Substitutions in a minibinder against the glycine–tRNA ligase beta subunit

The target is the beta subunit of a bacterial glycine–tRNA ligase.

Target sequence: MLAFLYDRLRGLLRERGFTPNEIEAVVAQQPDVLENIIDRLDAVHAFAALPEAESLAAANKRITNILKKTEGIPGPVHTGLLREVAEEALYGAMALLQPHVDAAFAKGDFSGTLLSLAQLRHNVDAFFKDVMVMDEDAQLRANRIALLSQLHAMMNRVADISKLAA

Starting binder: SRPDYPRATALYEVYQVFNDGQAMIVRKHAGLPDDAENVKFDPAVIATFSDEDRADFEFAQRIHDALWEQHLAALQ

A model of the two together, with the target as the first chain:
């Protein structure tokens, strides 16, 4: 029954002008997301139009693939192991945004949540340009994966933005 | 705050998808044709649901109720 219902839902949302990628970003998530499906879709649609969206969606998809290849659940980020400038900058930007992201999300402002996260675009780009995630030092590697895991969870709170990667 | 008719319409359309899904389960257990219209959600029929169909019906009910509340709010 649920598969048929989801197919009808996808068809309806397509007719309303949402792209297949936008629909999957919301619909493929947890079932509870559907309680706020219109507000989440509106937020995803607005996010997809931002100049930051393509780069952030591609980065998110890359993080998803990195996490799939990693055994276990990543631990906490240890700030003493943030050795590269781009690591420290990304972590710092995430820490500054976190209260604003949490506040917007808690009041159901999904558009504001995604707009705040778009501010991370340049830090995310710099991280992937300058940092070797798969460092030979196991502690540095584990810490970089932990950082990316926190970023991934933060970025995907409203919807799975990796689905917007074309 | 003004009524948001486009939003209210979108919420109502999604609400109907979930309501139609519930009606499919009811028709199955009531022995009604797949295209039967105006299906009543009869408590006696609902009592006969399998565990899987009951879980699906109850899930759809939660989404349905949330969307209905948002629909009414959008008309305020």
């Amino acid at each position: 029954m649920l598969a048929f219902l989801y197919d009808r839902l996808r068809g309806l949302l397509r007719e309303r002008g949402f792209t297949p990628n936008e629909i999957e970003a919301v619909v493929a998530q947890q079932p509870d997301v559907l309680e706020n499906i219109i507000d989440r879709l509106d937020a995803v649609h607005a996010f997809a139009a931002l100049p930051e969206a393509e780069s952030l969606a591609a980065a998110n998809k890359r993080i998803t693939n990195i996490l799939k290849k990693t055994e276990g659940i990543p631990g906490p980020v240890h700030t003493g192991l943030l050795r590269e400038v781009a690591e420290e900058a990304l972590y710092g930007a995430m820490a500054l945004l976190q209260p604003h992201v949490d506040a917007a999300f808690a009041k159901g402002d999904f558009s504001g949540t995604l707009l705040s996260l778009a501010q991370l675009r340049h830090n995310v780009d710099a991280f992937f340009k300058d940092v070797m995630v798969m460092d030979e030092d196991a502690q540095l590697r584990a810490n970089r994966i932990a950082l990316l895991s926190q970023l991934h969870a933060m970025m995907n709170r409203v919807a799975d933005i990796s689905k917007l990667a074309a | 705050s003004r009524p948001d008719y486009p939003r209210a319409t979108a919420l109502y359309e999604v609400y109907q998808v979930f309501n139609d899904g519930q009606a499919m389960i009811v028709r199955k257990h009531a022995g009604l044709p797949d295209d039967a219209e105006n299906v009543k959600f009869d408590p006696a029929v609902i009592a006969t649901f399998s565990d899987e169909d009951r879980a699906d019906f109850e899930f759809a009910q939660r989404i349905h109720d949330a969307l209905w509340e948002q629909h009414l709010a959008a008309l305020q």

All structures here are modelled rather than measured, so every effect on binding is a prediction.

In the first round, incorporating Arg7→Gln and Leu11→Ala is predicted to reduce affinity relative to the starting design, our initial template. Both positions lie in the binder's first helix. Arg7 forms a salt bridge with the target's Asp39, whereas the neutral glutamine only rests against target Ile38. Leu11 also leans on Ile38, which the much shorter alanine hardly reaches. Losing either the charge pair or the hydrophobic cover could explain the drop, and the template stays as it is.

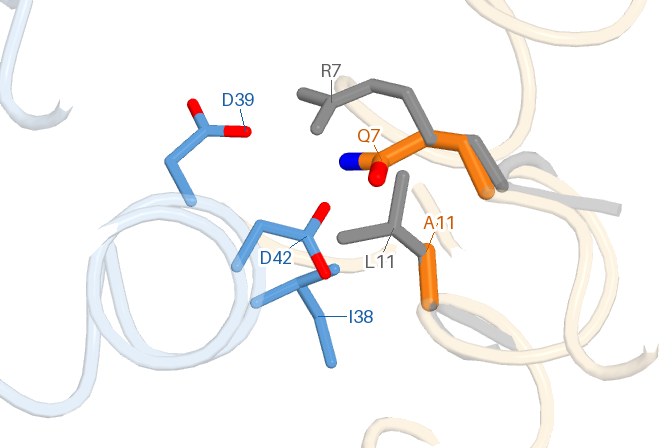
Arg7→Gln and Leu11→Ala beside target Ile38, Asp39 and Asp42, with old side chains in gray, new ones in orange and target residues in blue. Throughout, dashed lines are the polar contacts of just the one model drawn; a bond that most other predictions lack is treated as absent in the text.

Against the template, Leu11→Phe with Gln70→Met likely loses on binding. Phenylalanine keeps the contact with target Ile38. In the binder's third helix, Gln70 hydrogen-bonds to the backbone of target Glu35; methionine has no donor in its side chain and lies against target Asn36 instead. The missing bond is a plausible cost, but the binder's Val17 and Phe18 also lose target Leu5, so the bulkier ring may be unsettling the first helix.

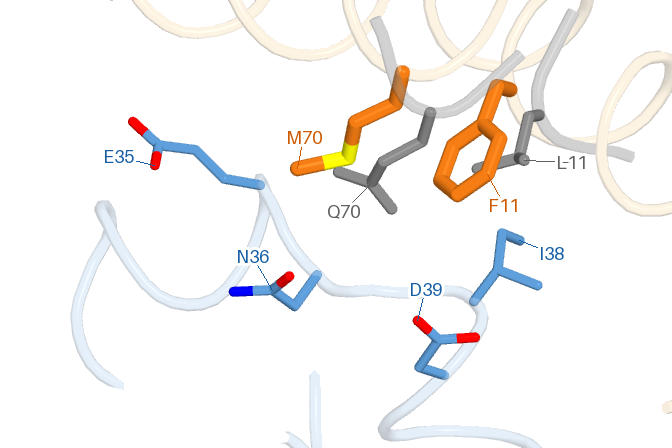
Gln70→Met and Leu11→Phe with target Glu35, Asn36, Ile38 and Asp39.

Predicted binding after Asp20→Thr and Ala66→Asp is reduced. Asp20, in the first helix, makes a salt bridge with target Arg8, which the uncharged threonine only grazes. Ala66, in the third helix, sits against target Glu35, and aspartate keeps that contact while bringing one carboxylate close to another. Repulsion there is a reasonable suspect, though it cannot be separated from the change at position 20.

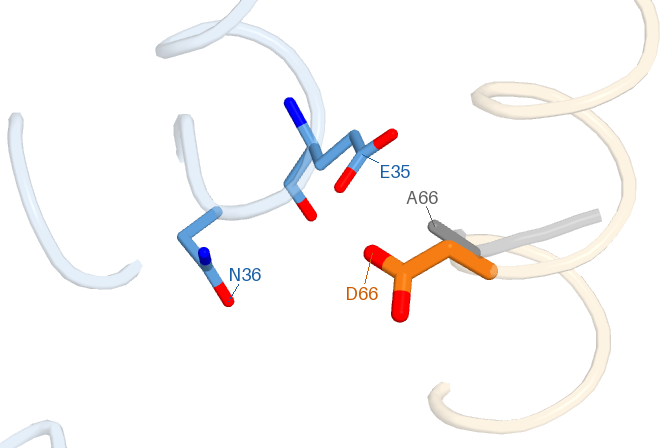
Ala66→Asp beside target Glu35 and Asn36.

The variant carrying Arg7→Pro and Ile25→Met, modelled with the target, is seemingly a weaker binder. Proline gives up the salt bridge to target Asp39 and finds no lasting contact in its place. It also lacks the backbone NH used in helical hydrogen bonding. Methionine at 25, further along the first helix, touches target Met1 just as isoleucine does, so the visible damage points more toward position 7.

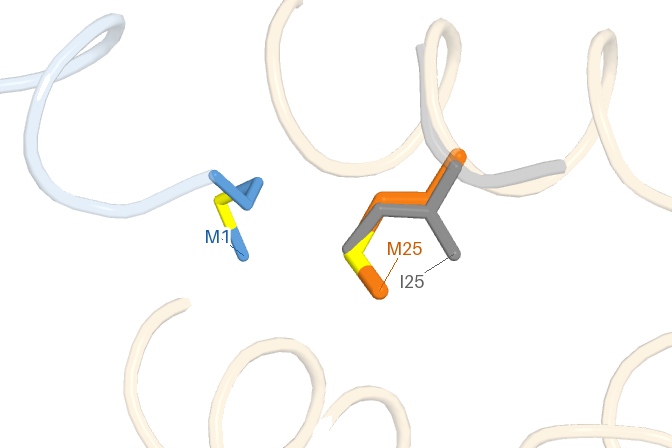
Ile25→Met next to target Met1.

Following Arg7→Lys and Leu67→Phe, the target is expected to be bound far worse than by the template. Lysine preserves the salt bridge with target Asp39. Leu67, in the third helix, only brushes target Leu34, Glu35 and Ile37, and phenylalanine presses against them more fully. Meanwhile the binder's Phe18 and Ile63 both lose target Leu34. My reading is that the ring may wedge its neighbours off this hydrophobic patch, although the lysine could share the blame.

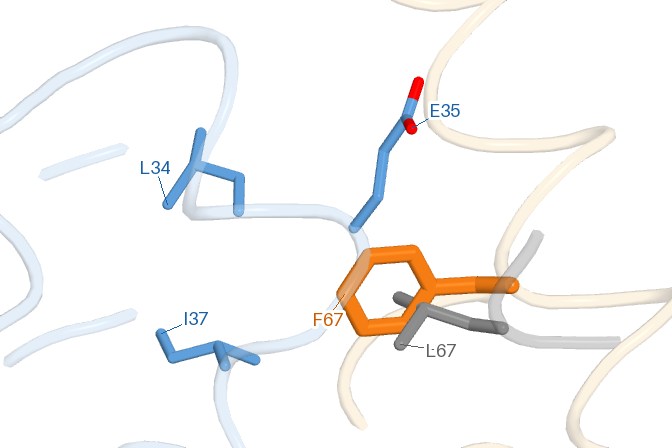
Leu67→Phe against target Leu34, Glu35 and Ile37.

Per the model, Val14→His with Ala66→Val probably lowers affinity by a large margin. In the template, the binder's Val14 lies against target Leu9 and its Ala66 against target Glu35. The variant cannot be placed on the target reliably, so there are no new contacts to interpret. A larger, polar imidazole would seem a poor match for the aliphatic surface around Leu9, and a β-branched valine suits a helix less well than alanine does.

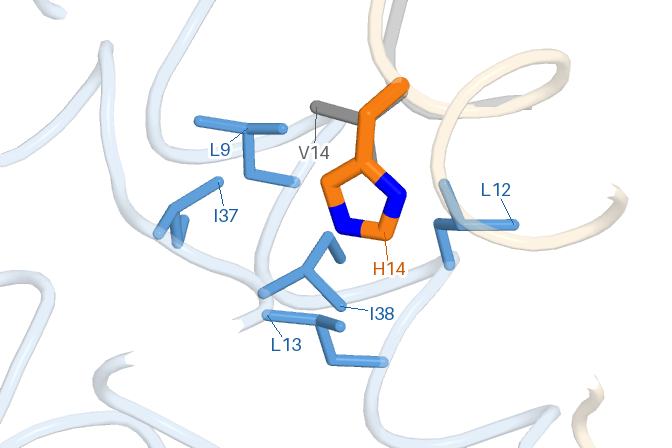
Val14→His with target Leu9, Leu12, Leu13, Ile37 and Ile38.

Incorporating Glu13→Asp and Ile63→Val is predicted to leave affinity about the same. Each substitution shortens a side chain by one carbon and keeps its chemistry. In the first helix, aspartate still touches target Leu12 and pairs with target Arg16; in the third, valine still meets target Leu34 and Glu35. Both sites appear to tolerate a little trimming, but a tie does not replace the template.

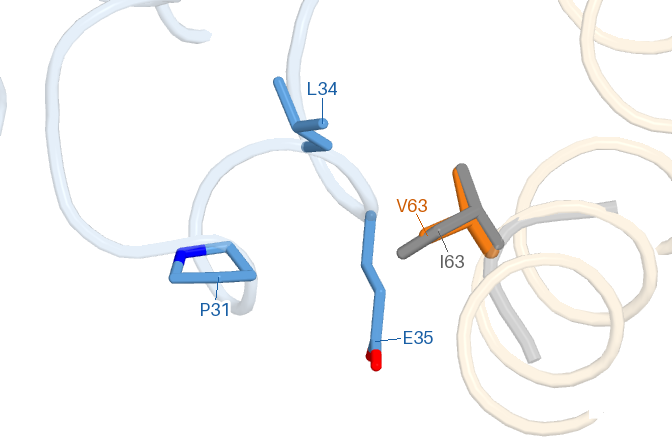
Ile63→Val with target Pro31, Leu34 and Glu35.

Against the template, Glu13→Ala with Phe57→Tyr likely ties on binding. Alanine loses the salt bridge to target Arg16 but keeps contact with target Leu12, which the binder's Val14 now reaches too. Position 57, in the third helix, only skims target Met1 with either ring. The bridge from Glu13 therefore looks dispensable, perhaps because water competes well for such charges.

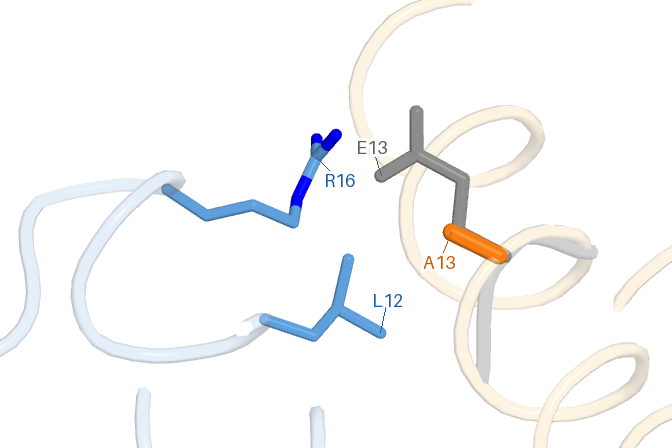
Glu13→Ala with target Leu12 and Arg16.

Binding after Leu11→Ile and Phe18→Tyr is, as a tentative prediction, reduced. Isoleucine maintains the contact with target Ile38. The binder's Phe18, midway along the first helix, nestles among target Leu5, Leu9 and Leu34, whereas tyrosine loses Leu5 and only lightly meets Tyr6, Leu9 and Leu34. A hydroxyl is costly to bury among leucines, which may explain the looser fit. Still, every variant that replaces Leu11 has fared worse, so isoleucine may contribute.

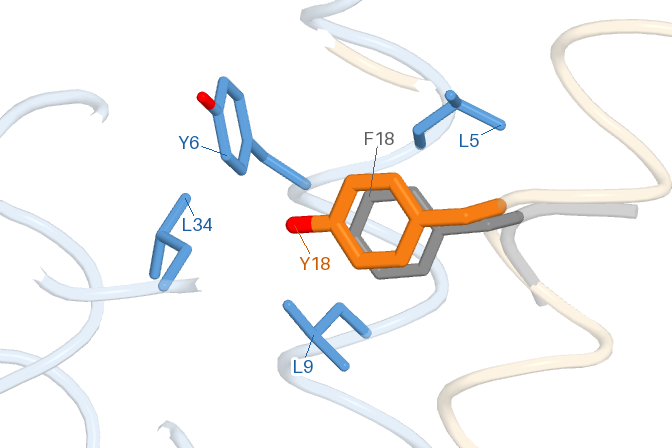
Phe18→Tyr among target Leu5, Tyr6, Leu9 and Leu34.

In the modelled complex, the His29→Tyr and Gln61→Arg variant is seemingly a stronger binder. Neither position, in the first and third helices respectively, holds a persistent contact with the target before or after. Elsewhere, the binder's Ser1 gains a backbone hydrogen bond to target Asp42, and its Arg2 bonds to the backbone of target Arg16 and Gly17, while its Ala10 loses Arg16. These distant shifts do not show how the substitutions help. Both are carried forward into the new template.

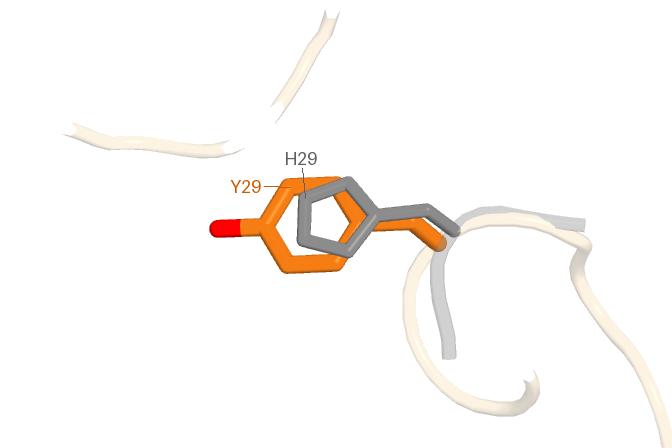
His29→Tyr, with no target residue near enough to be drawn.

Following Asp20→Glu and Phe59→Asn, the target is expected to be bound about as well as by the template. Glutamate keeps the charge but loses the salt bridge to target Arg8. Phe59, in the third helix, covers target Leu2, Pro31 and Leu34, while the small, polar asparagine retains only Pro31, now also touched by the binder's Ile63. The new hydrogen bonds at the binder's N-terminus disappear too. The contacts do not explain why so much loss costs so little, and the template is unchanged.

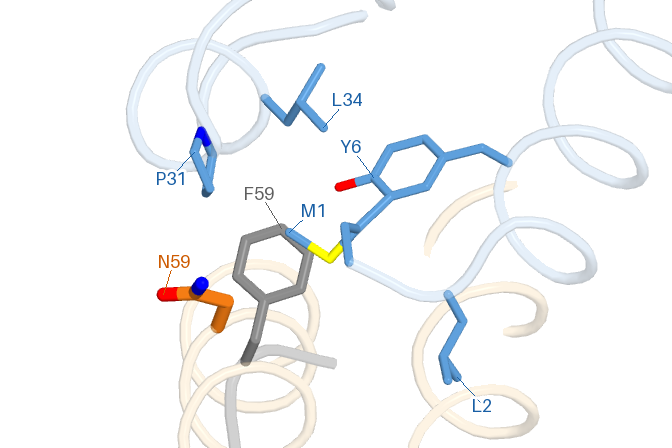
Phe59→Asn with target Met1, Leu2, Tyr6, Pro31 and Leu34.

Per the model, Gly21→Phe with His64→Arg probably boosts affinity. Gly21, in the first helix, has no side chain and scarcely reaches target Leu5; phenylalanine spreads across target Met1, Leu2 and Leu5. The binder's Phe59 also picks up Leu5, its Ala10 regains Arg16 and its Val17 meets Arg8, although the N-terminal hydrogen bonds go. Position 64, in the third helix, stays clear of the target with either residue. Filling a hydrophobic gap while replacing a helix-weakening glycine is the natural explanation, but the substitutions are not tested separately. Both join the template.

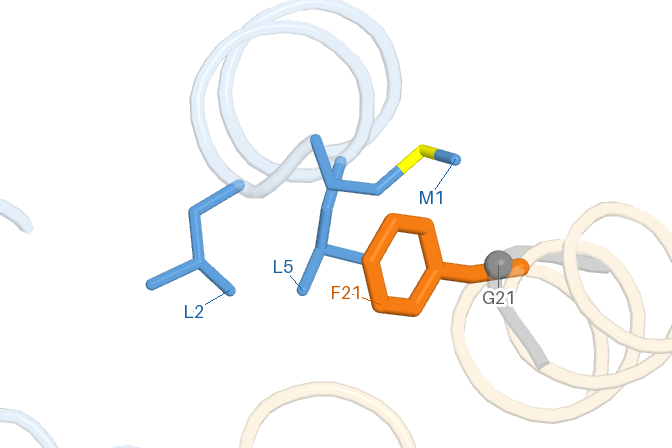
Gly21→Phe with target Met1, Leu2 and Leu5.

Incorporating Arg2→Pro and Asn38→Gly is predicted to make little difference to affinity. Both are binder loop positions with no stable hold on the target in the template or the variant, and loops generally accept proline and glycine more readily than helices do. The binder's Phe59 slips off target Leu5 without evident cost. Neither substitution is kept.

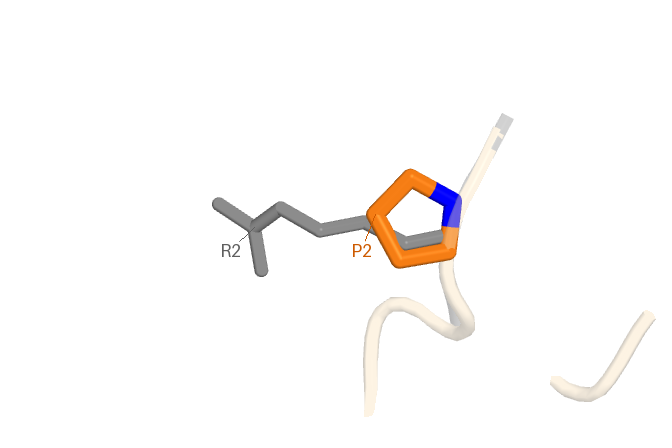
Arg2→Pro, with no target residue within drawing range.

Against the template, Arg7→Lys with Phe21→Asn likely loses on binding. Lysine again keeps the salt bridge to target Asp39. Asparagine at 21 still touches target Leu5 but leaves Met1 and Leu2, which supports the value of a large hydrophobic group here. However, both variants containing Lys7 fare worse, so lysine may be an imperfect stand-in for arginine even with the bridge intact.

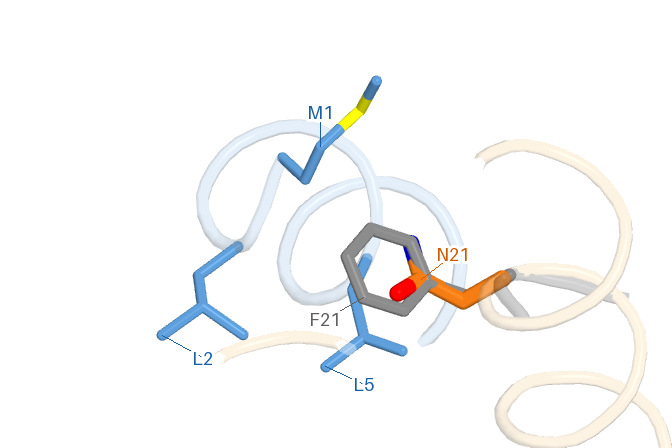
Phe21→Asn with target Met1, Leu2 and Leu5.

Binding after Arg7→Asn and Asp20→Arg is provisionally predicted to be reduced. Asparagine loses the salt bridge to target Asp39 and merely grazes Ile38 and Asp42. Arginine at 20 replaces the acidic partner of target Arg8 with a like charge and makes no lasting contact. The binder's Val14 and Ile25 also lose target Ile38 and Met1, respectively, suggesting that the first helix sits less snugly along its length.

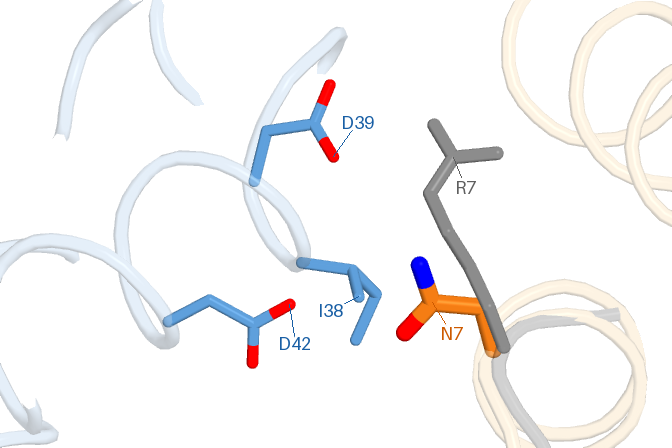
Arg7→Asn with target Ile38, Asp39 and Asp42.

The best design overall is thus the template from round twelve, carrying Gly21→Phe, His29→Tyr, Gln61→Arg and His64→Arg. It is predicted to bind better than the starting design, and its interface is modelled with confidence.

Final binder: SRPDYPRATALYEVYQVFNDFQAMIVRKYAGLPDDAENVKFDPAVIATFSDEDRADFEFARRIRDALWEQHLAALQ

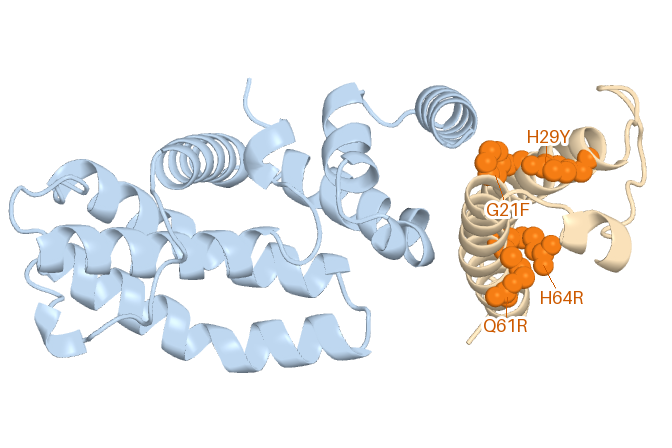
The whole final complex, with the target in pale blue, the binder in pale orange and side chains that differ from the start as orange spheres.

For this target, the predictions favor a hydrophobic face built mainly on the binder's first helix: leucine at 11 and valine at 14 against target Ile38, Val17 against Leu9, phenylalanine at 18 among Leu5, Leu9 and Leu34, and a large nonpolar residue such as phenylalanine at 21 over Met1, Leu2 and Leu5. From the third helix they favor a modest aliphatic residue at 63 against target Leu34, alanine at 66 beside Glu35, and leucine at 67. Among polar residues, they favor arginine at 7 facing target Asp39, an acid at 20 near Arg8, and glutamine at 70 to bond with the backbone of Glu35. Positions 13 and 59 look more forgiving, and Tyr29, Arg61 and Arg64 accompany predicted gains without steady target contacts.

The modelling argues against polar groups at 14, 18 and 21, extra bulk at 66 and 67, replacing Arg7 or Leu11, and setting like charges opposite target Arg8 or Glu35. Since every round changes two residues, each of these preferences remains an inference.